# Design review: a minibinder against an Ead/Ea22-like protein

The target was an Ead/Ea22-like family protein from Escherichia coli.

Target sequence: MNQINCQALREAAEAIKTAATPQKLLAFRMKATPQVVLALLDELEARDKRIAEMEVRDVQLPTCYEPRYGHPINTDERCVMIPSEHGRWLYLADLEHALRVAGIRIKGE

Starting binder sequence: MKKERKEIKEIIKDFKKLLKIFFKISDKVDKKLKKMEKNGGSSPDNKKILKFAKQFYEFFPDSILKILDLLQELEKEED

Predicted complex (target, then binder):
């Protein structure tokens, strides 16, 4: 529902509380149809669901890694990634998989 | 917080059930109001119908206002 329709509905509801005449009751009922009211409740559920999905998502972290470099004086700069319980590195593909399993869409893909 | 969101969903579900019954009765009330407006006659029965319609609809405008207020609050949380 656009914002203009909600404001008109609010004004009609306020008018009934102040003074109810047959014309005002019928005018309000013409704006507050079953379709409109059920649509408002559906929108309420949809917004609540989106907020809940944004606030709580469980992501299972993939295997963490730590780089192992050669000796700094006499070795090249190549490294090997070693699984580590306290590793600070992740493979991008593993992270992408974990996010997709949790139902999170990755932008730019 | 998760428990509060679950309770809101259940309240909305129950309110939808209440509204379905309300609208079935409301259609009958609206027909009587429309007939009264078209005929234009002032009778004791018309005054009783108006009094009943006002009491029957008393809950409904307040409920609409509460729904609109809650939509505005959730819009703030979403943004």
């Amino acid at each position: 529902m656009n914002q203009i329709n909600c404001q008109a509905l609010r004004e009609a509801a306020e008018a009934i509380k102040t003074a109810a005449t047959p014309q005002k009751l019928l005018a309000f009922r013409m704006k507050a149809t079953p379709q409109v009211v059920l649509a408002l409740l559906d929108e309420l559920e949809a917004r609540d669901k989106r907020i809940a999905e944004m606030e709580v998502r469980d992501v299972q972290l993939p295997t963490c890694y730590e780089p192992r470099y050669g000796h700094p004086i006499n070795t090249d700069e190549r490294c090997v990634m070693i699984p580590s319980e306290h590793g600070r590195w992740l493979y991008l593909a593993d992270l992408e998989h974990a996010l997709r399993v949790a139902g999170i869409r990755i932008k730019g893909e | 917080m998760k428990k509060e969101r679950k309770e809101i969903k259940e309240i909305i579900k129950d309110f939808k059930k209440l509204l379905k019954i309300f609208f079935k009765i409301s259609d009958k009330v609206d027909k009587k109001l429309k007939k009264m407006e078209k005929n234009g006659g002032s009778s004791p029965d018309n005054k009783k119908i108006l009094k009943f319609a006002k009491q029957f609809y008393e809950f409904f405008p307040d409920s609409i206002l509460k729904i609109l207020d809650l939509l505005q609050e959730l819009e703030k949380e979403e943004d």

The structures and binding effects described here may be plausible, but all were computed and none was measured.

## The ends of the interface and the hydrophobic core

Round 1 made R5M/K34L/E37A in the binder's first helix. Arg5 had formed salt bridges with target Asp48 and Glu55 and leaned on Ile51, while Lys34 and Glu37 had only grazed the target around Leu26. The variant was predicted to bind worse, so the starting design remained the parent sequence. It could not be placed reliably on the target, but methionine's inability to pair with the two acids was a plausible cause.

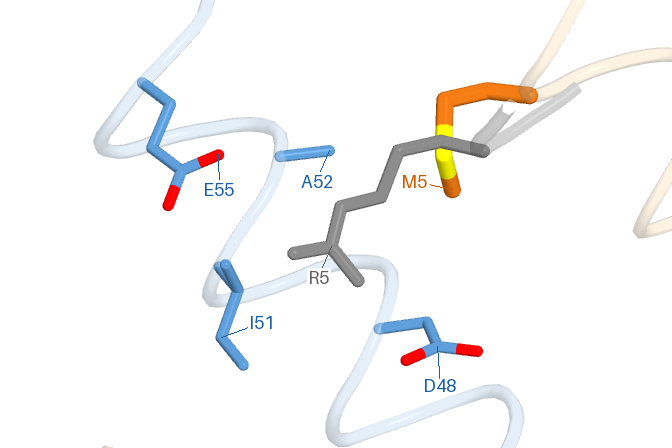
R5M beside target Asp48, Ile51 and Glu55, with the old side chain in gray, the new one in orange and target residues in blue. The close-ups each come from a single predicted structure, whose polar contacts are dashed; a bond that most other predictions lack is treated as absent in the text.

In round 2, L50Y/L70F replaced two leucines of the binder's second helix, which had touched target Pro22 and Leu44, respectively. Predicted affinity was lower, and no dependable binding arrangement emerged. Either aromatic ring may have been too bulky for its site.

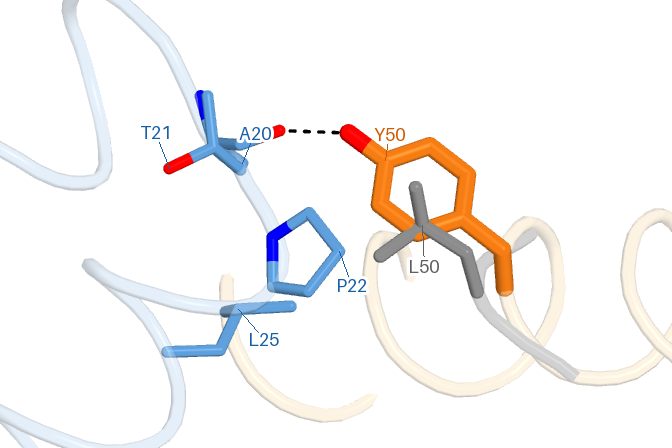
L50Y near target Ala20, Pro22 and Leu25.

Round 3 tested F15Y/L68A. Binder Phe15 had rested against target Leu41, and Leu68 against target Cys6, Arg10 and Leu40. The pair was predicted to be harmful. The new contacts were uncertain, but alanine probably left much of the leucine's space empty, and the added hydroxyl at position 15 may also have been costly to bury.

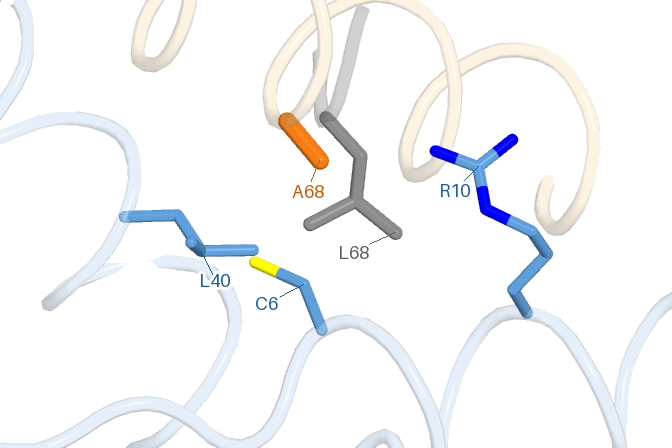
L68A among target Cys6, Arg10 and Leu40.

Round 4 combined R5H/K34L/Y57V. Besides altering Arg5, the partner of target Asp48 and Glu55, and Lys34, at the fringe of target Leu26, it replaced a tyrosine lying against target Leu25 and Arg29. This design was predicted to bind worse, with its position on the target unresolved. Histidine, shorter and usually neutral, was probably a poor substitute for arginine, and valine offered much less surface than tyrosine.

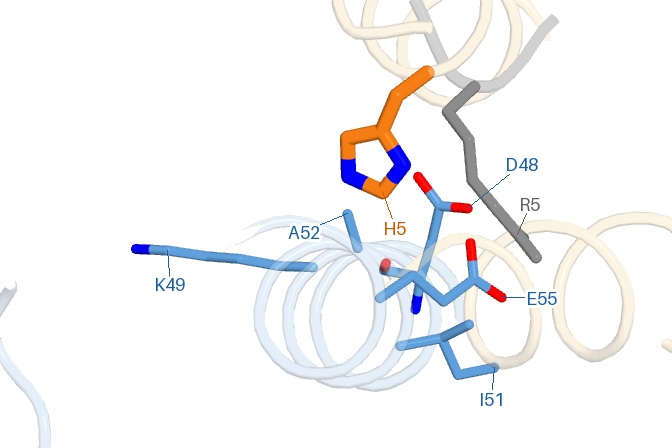
R5H, laid onto the parent's pose, near target Asp48, Ile51 and Glu55.

## Helix 2 and the target's hydrophobic face

Round 5 introduced F60Y/L74Y. Binder Phe60 had sat among target Phe28, Ala32 and Val37, and Leu74 among target Leu44, Arg47, Asp48 and Ile51. The mutations were predicted to be harmless but brought no clear gain, and were not carried forward. Both tyrosines kept those neighbors and added hydrogen bonds, Tyr60 to the backbone of target Ala32 and Tyr74 to target Asp48, while binder Phe23 lost touch with target Thr33. The new bonds may only have repaid the cost of taking the hydroxyls out of water.

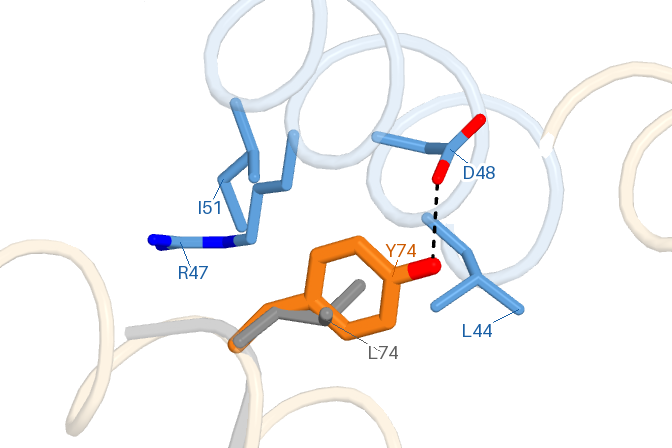
L74Y among target Leu44, Arg47, Asp48 and Ile51.

Round 6 made I12N/L70T/E75W. Binder Ile12 and Leu70 had both contacted target Leu44, with Ile12 also reaching target Glu45, and Glu75 had lain along target Arg47. Predicted affinity was lower, and the modelled complex was unreliable. Placing two polar side chains beside the target's leucine plausibly weakened the hydrophobic packing, although the tryptophan could also have contributed.

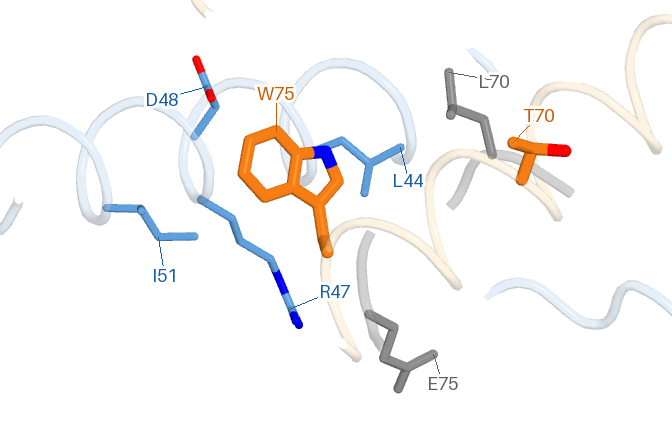
E75W and L70T near target Leu44, Arg47, Asp48 and Ile51.

In round 7, I64L/L70I swapped side chains for their isomers. Binder Ile64 had met target Leu9, Phe28 and Val37, and Leu70 had met target Leu44. The exchange was predicted to be harmful and left no trustworthy pose. Because size and hydrophobicity hardly changed, the result suggested that branching mattered at one or both sites.

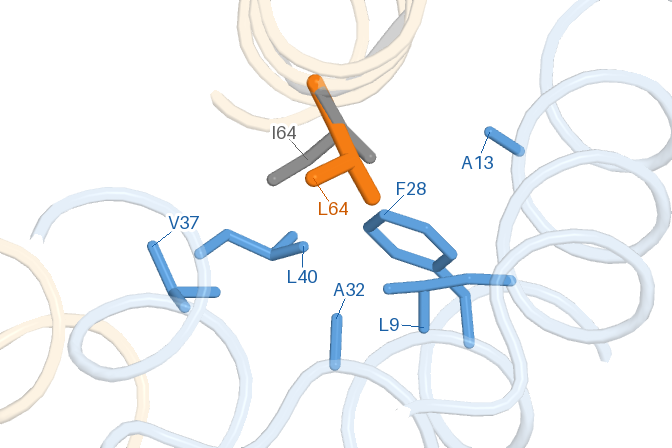
I64L among target Leu9, Phe28, Val37 and Leu40.

Round 8 tried Y57Q/F60I/E78L. Binder Tyr57 had covered target Leu25 and Arg29, Phe60 had occupied the patch around target Phe28, and Glu78 had formed salt bridges with target Arg47 and Arg50 beside Ile51. The variant was predicted to bind worse. Its contacts could not be established, and the loss of either ring or of the negative charge could have been responsible.

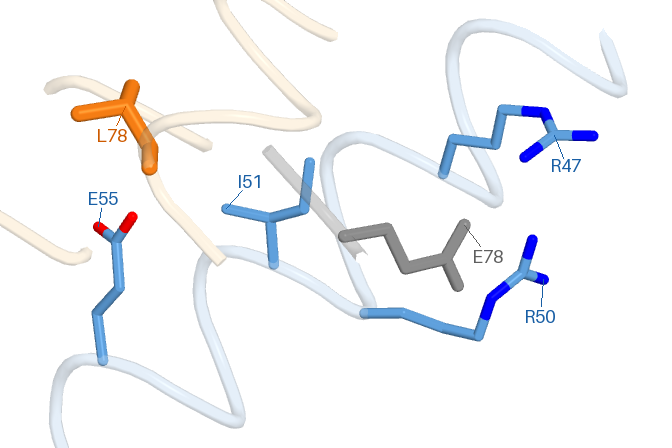
E78L, laid onto the parent's pose, near target Arg47, Arg50 and Ile51.

Round 9 brought in L19S/L33A/E78V. Binder Leu19 had touched target Val37, Leu33 had touched target Leu25 and Leu26, and Glu78 had paired with target Arg47 and Arg50. Predicted affinity was lower, with no convincing placement of the binder. Shortening both leucines probably removed useful hydrophobic surface from helix 1, while valine could not maintain the salt bridges.

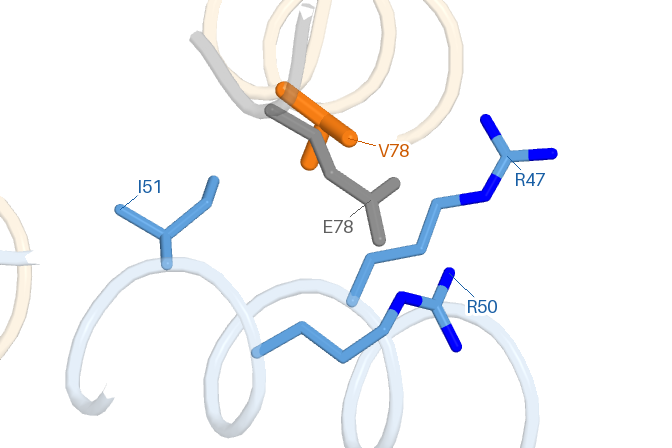
E78V beside target Arg47, Arg50 and Ile51.

## The core and its charged borders

In round 10, F60V/D62Y/E78Y changed the ring facing target Phe28, Ala32 and Val37 along with two binder acids. Asp62 had paired with target Lys17, and Glu78 with target Arg47 and Arg50. Together the mutations were predicted to be harmful. The structure was too uncertain to show why, but a smaller core residue and poorer charge matching were both reasonable explanations.

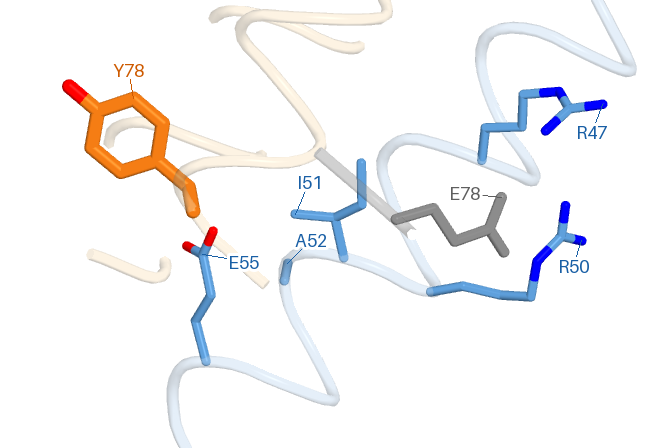
E78Y, laid onto the parent's pose, near target Arg47, Arg50 and Ile51.

Round 11 tested R5S/I64F. Binder Arg5 had bridged target Asp48 and Glu55, and Ile64 had nestled among target Leu9, Phe28 and Val37. The design was predicted to bind worse, and its binding mode was unclear. Serine gave up the positive charge, and phenylalanine may have crowded a site that suited isoleucine's shape.

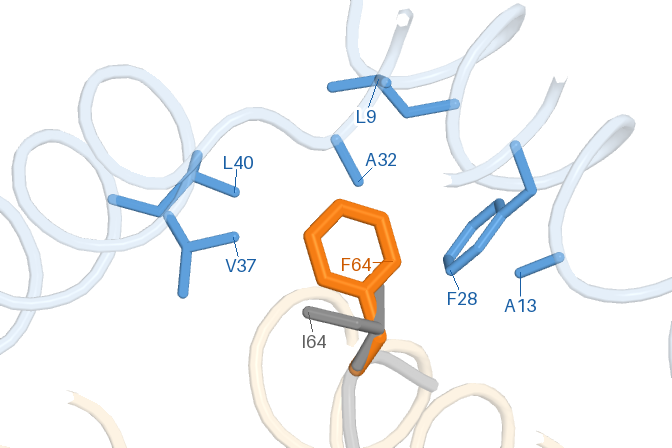
I64F among target Leu9, Ala13, Phe28 and Val37.

Round 12 placed aromatics at three binder positions with K34F/Y57W/D69Y. Lys34 had brushed target Leu26, Tyr57 had lain against target Leu25 and Arg29, and Asp69 had formed a salt bridge with target Arg10. Predicted affinity was lower. Without a credible complex, the added bulk and the missing charge remained equally possible causes.

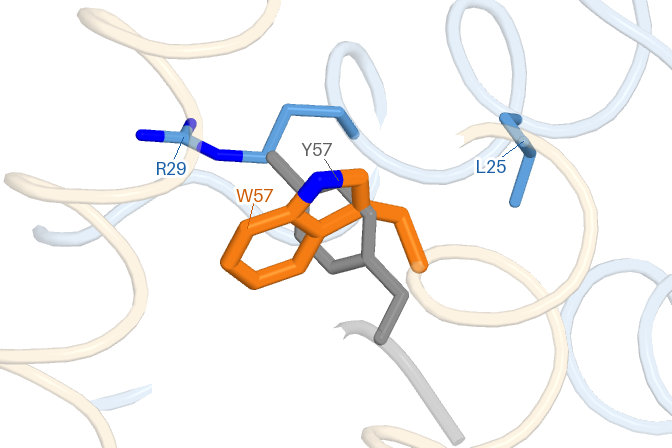
Y57W, laid onto the parent's pose, beside target Leu25 and Arg29.

Round 13 made D27W/L71W. Binder Asp27 had paired with target Arg29, while Leu71 had fitted against target Leu40, Glu43 and Leu44. The tryptophans were jointly predicted to be harmful, and their contacts could not be assigned. The first removed a complementary charge, and the second may have been too large for the leucine's place.

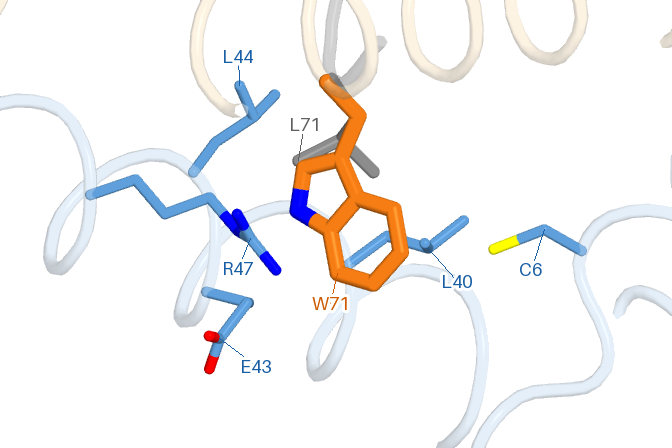
L71W near target Leu40, Glu43, Leu44 and Arg47.

In round 14, F60W/D69E/E75Q altered the binder residues facing the target's Phe28 patch, Arg10 and Arg47, respectively. The variant was predicted to bind worse, leaving the starting design as the parent sequence. No reliable pose accounted for this. Although each replacement resembled the original, a larger ring, a longer acid or a neutral amide could each have disturbed the fit.

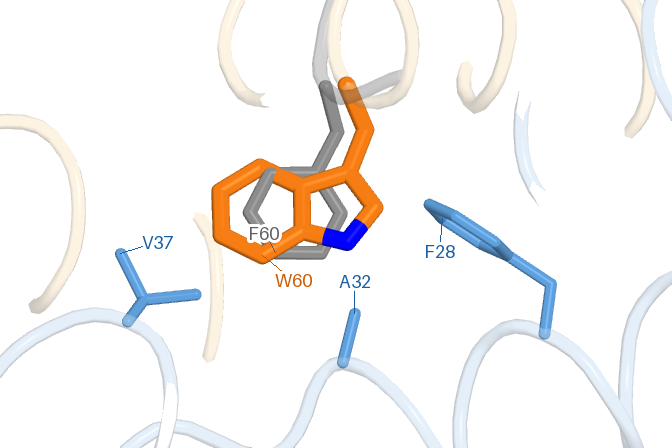
F60W against target Phe28, Ala32 and Val37.

## Around target Leu41 and the target's N-terminal helix

Round 15 introduced F15G/L18K/P61G. Binder Phe15 had rested on target Leu41, Leu18 had made no lasting contact with the target, and Pro61 had sat against target Ala13, Ile16 and Phe28. This design was predicted to bind far better and became the parent sequence.

Gly15 only skimmed target Leu41, Gly61 made faint contact with target Ala13 and Phe28, and Lys18 found no steady partner on the target. Elsewhere, binder Ile8 gained contact with target Leu44, Lys9 formed a salt bridge with target Asp48, and Arg5 made a hydrogen bond to that aspartate's backbone. Binder Ile64, Leu71 and Leu74 lost their contacts with target Val37, Leu40 and Leu44, respectively. Removing a bulky ring and a proline within a helix may have let the binder settle differently. The contacts did not fully explain so large a gain, however, and no single mutation could be credited.

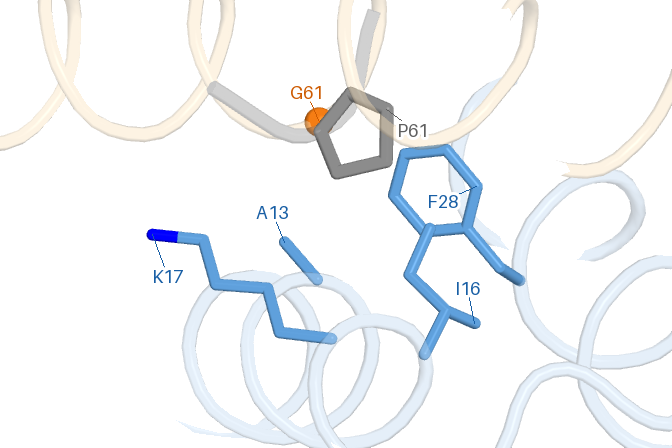
P61G beside target Ala13, Ile16, Lys17 and Phe28.

Round 16 applied K16R/E37I to the new parent sequence. Binder Lys16 had formed salt bridges with target Asp42 and Glu45 while touching target Leu38 and Leu41, and Glu37 had contacted target Gln23. Predicted affinity was higher, and both mutations joined the parent sequence. Arg16 kept the salt bridges without the leucine contacts, Ile37 reached target Pro22 as well as Gln23, and binder Ile64 lost contact with target Phe28. Arginine's broad charged group may have suited the paired acids, or isoleucine may have helped by covering the nonpolar proline ring.

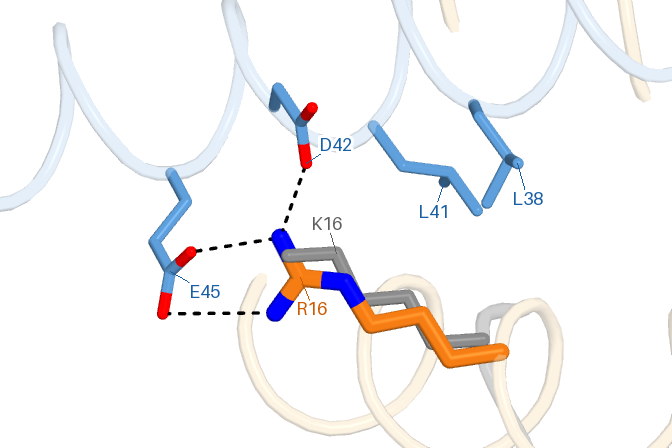
K16R near target Leu38, Leu41, Asp42 and Glu45.

Round 17 tested R16I/L71Y. Binder Arg16 had paired with target Asp42 and Glu45, and Leu71 had lain against target Glu43, Leu44 and Arg47, with a backbone hydrogen bond to that arginine. The variant was predicted to bind far worse and was set aside.

Ile16 touched target Leu38 but made no salt bridges, whereas Tyr71 kept the leucine's neighbors and hydrogen-bonded to target Arg47. Packing also shifted elsewhere: target Leu44, for example, lost binder Ile8 and gained binder Leu70 and Leu74. The lost charge at position 16 was the likeliest cause, although a ring at position 71 had also accompanied lower predicted affinity in round 13.

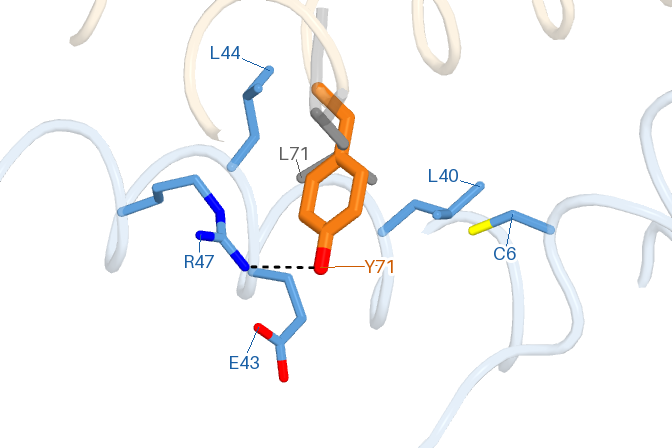
L71Y near target Glu43, Leu44 and Arg47.

Round 18 made L68D/E77V. Binder Leu68 had contacted target Cys6, Leu9 and Arg10, and Glu77 had touched target Ile51. The pair was predicted to be harmful and was not kept. Asp68 stayed against target Cys6 and formed a salt bridge with Arg10 but no longer reached Leu9, while Val77 still met target Ile51. Binder Met36 gained contact with target Pro22, and binder Leu65 lost target Glu14. The new salt bridge probably did not repay the loss of leucine's hydrophobic surface, a reading consistent with round 3.

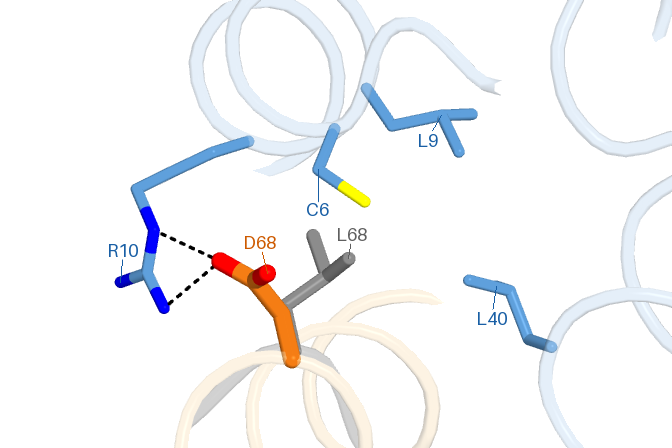
L68D among target Cys6, Leu9, Arg10 and Leu40.

## The whole interface

The best design overall came from round 16. It carried F15G/K16R/L18K/E37I/P61G and was predicted to bind far better than the starting design, with a confidently modelled interface.

Final binder sequence: MKKERKEIKEIIKDGRKKLKIFFKISDKVDKKLKKMIKNGGSSPDNKKILKFAKQFYEFFGDSILKILDLLQELEKEED

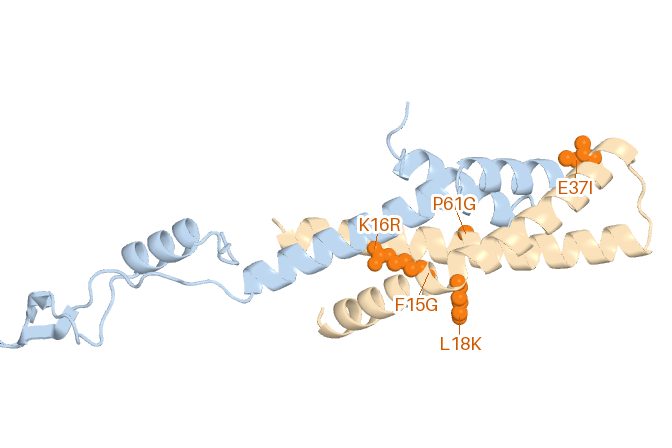
The final complex, with the target in pale blue, the binder in pale orange and side chains that differ from the start as orange spheres.

The predictions favored a hydrophobic strip running along both binder helices. Aromatic Phe23, Tyr57 and Phe60 covered the target's surface from Leu25 to Val37, and aliphatic Ile64, Leu65 and Leu68 faced its N-terminal helix. Binder Ile8, Ile12, Leu19, Leu71 and Leu74 followed the target from Val37 to Ile51, while binder Leu33, Ile37 and Leu50 gathered around target Pro22.

Around that strip, they favored complementary charges. Binder Arg5 faced target Asp48 and Glu55, and Arg16 faced target Asp42 and Glu45. The target's basic residues were met by binder acids: Arg29 by Asp27 and Asp30, Lys17 by Asp62, Arg10 by Asp69, Arg47 by Glu75 and Arg50 by Glu78.

Glycines at binder positions 15 and 61 were favored as a set with Lys18, and tyrosines at 60 and 74 were tolerated together. The predictions went against variants that removed salt bridges, made Leu19, Leu33 or Leu68 small or polar, reshaped Ile64, replaced Tyr57, or put rings at 70 or 71. Since every round changed several residues at once, these preferences were firmer for the combinations than for any single position.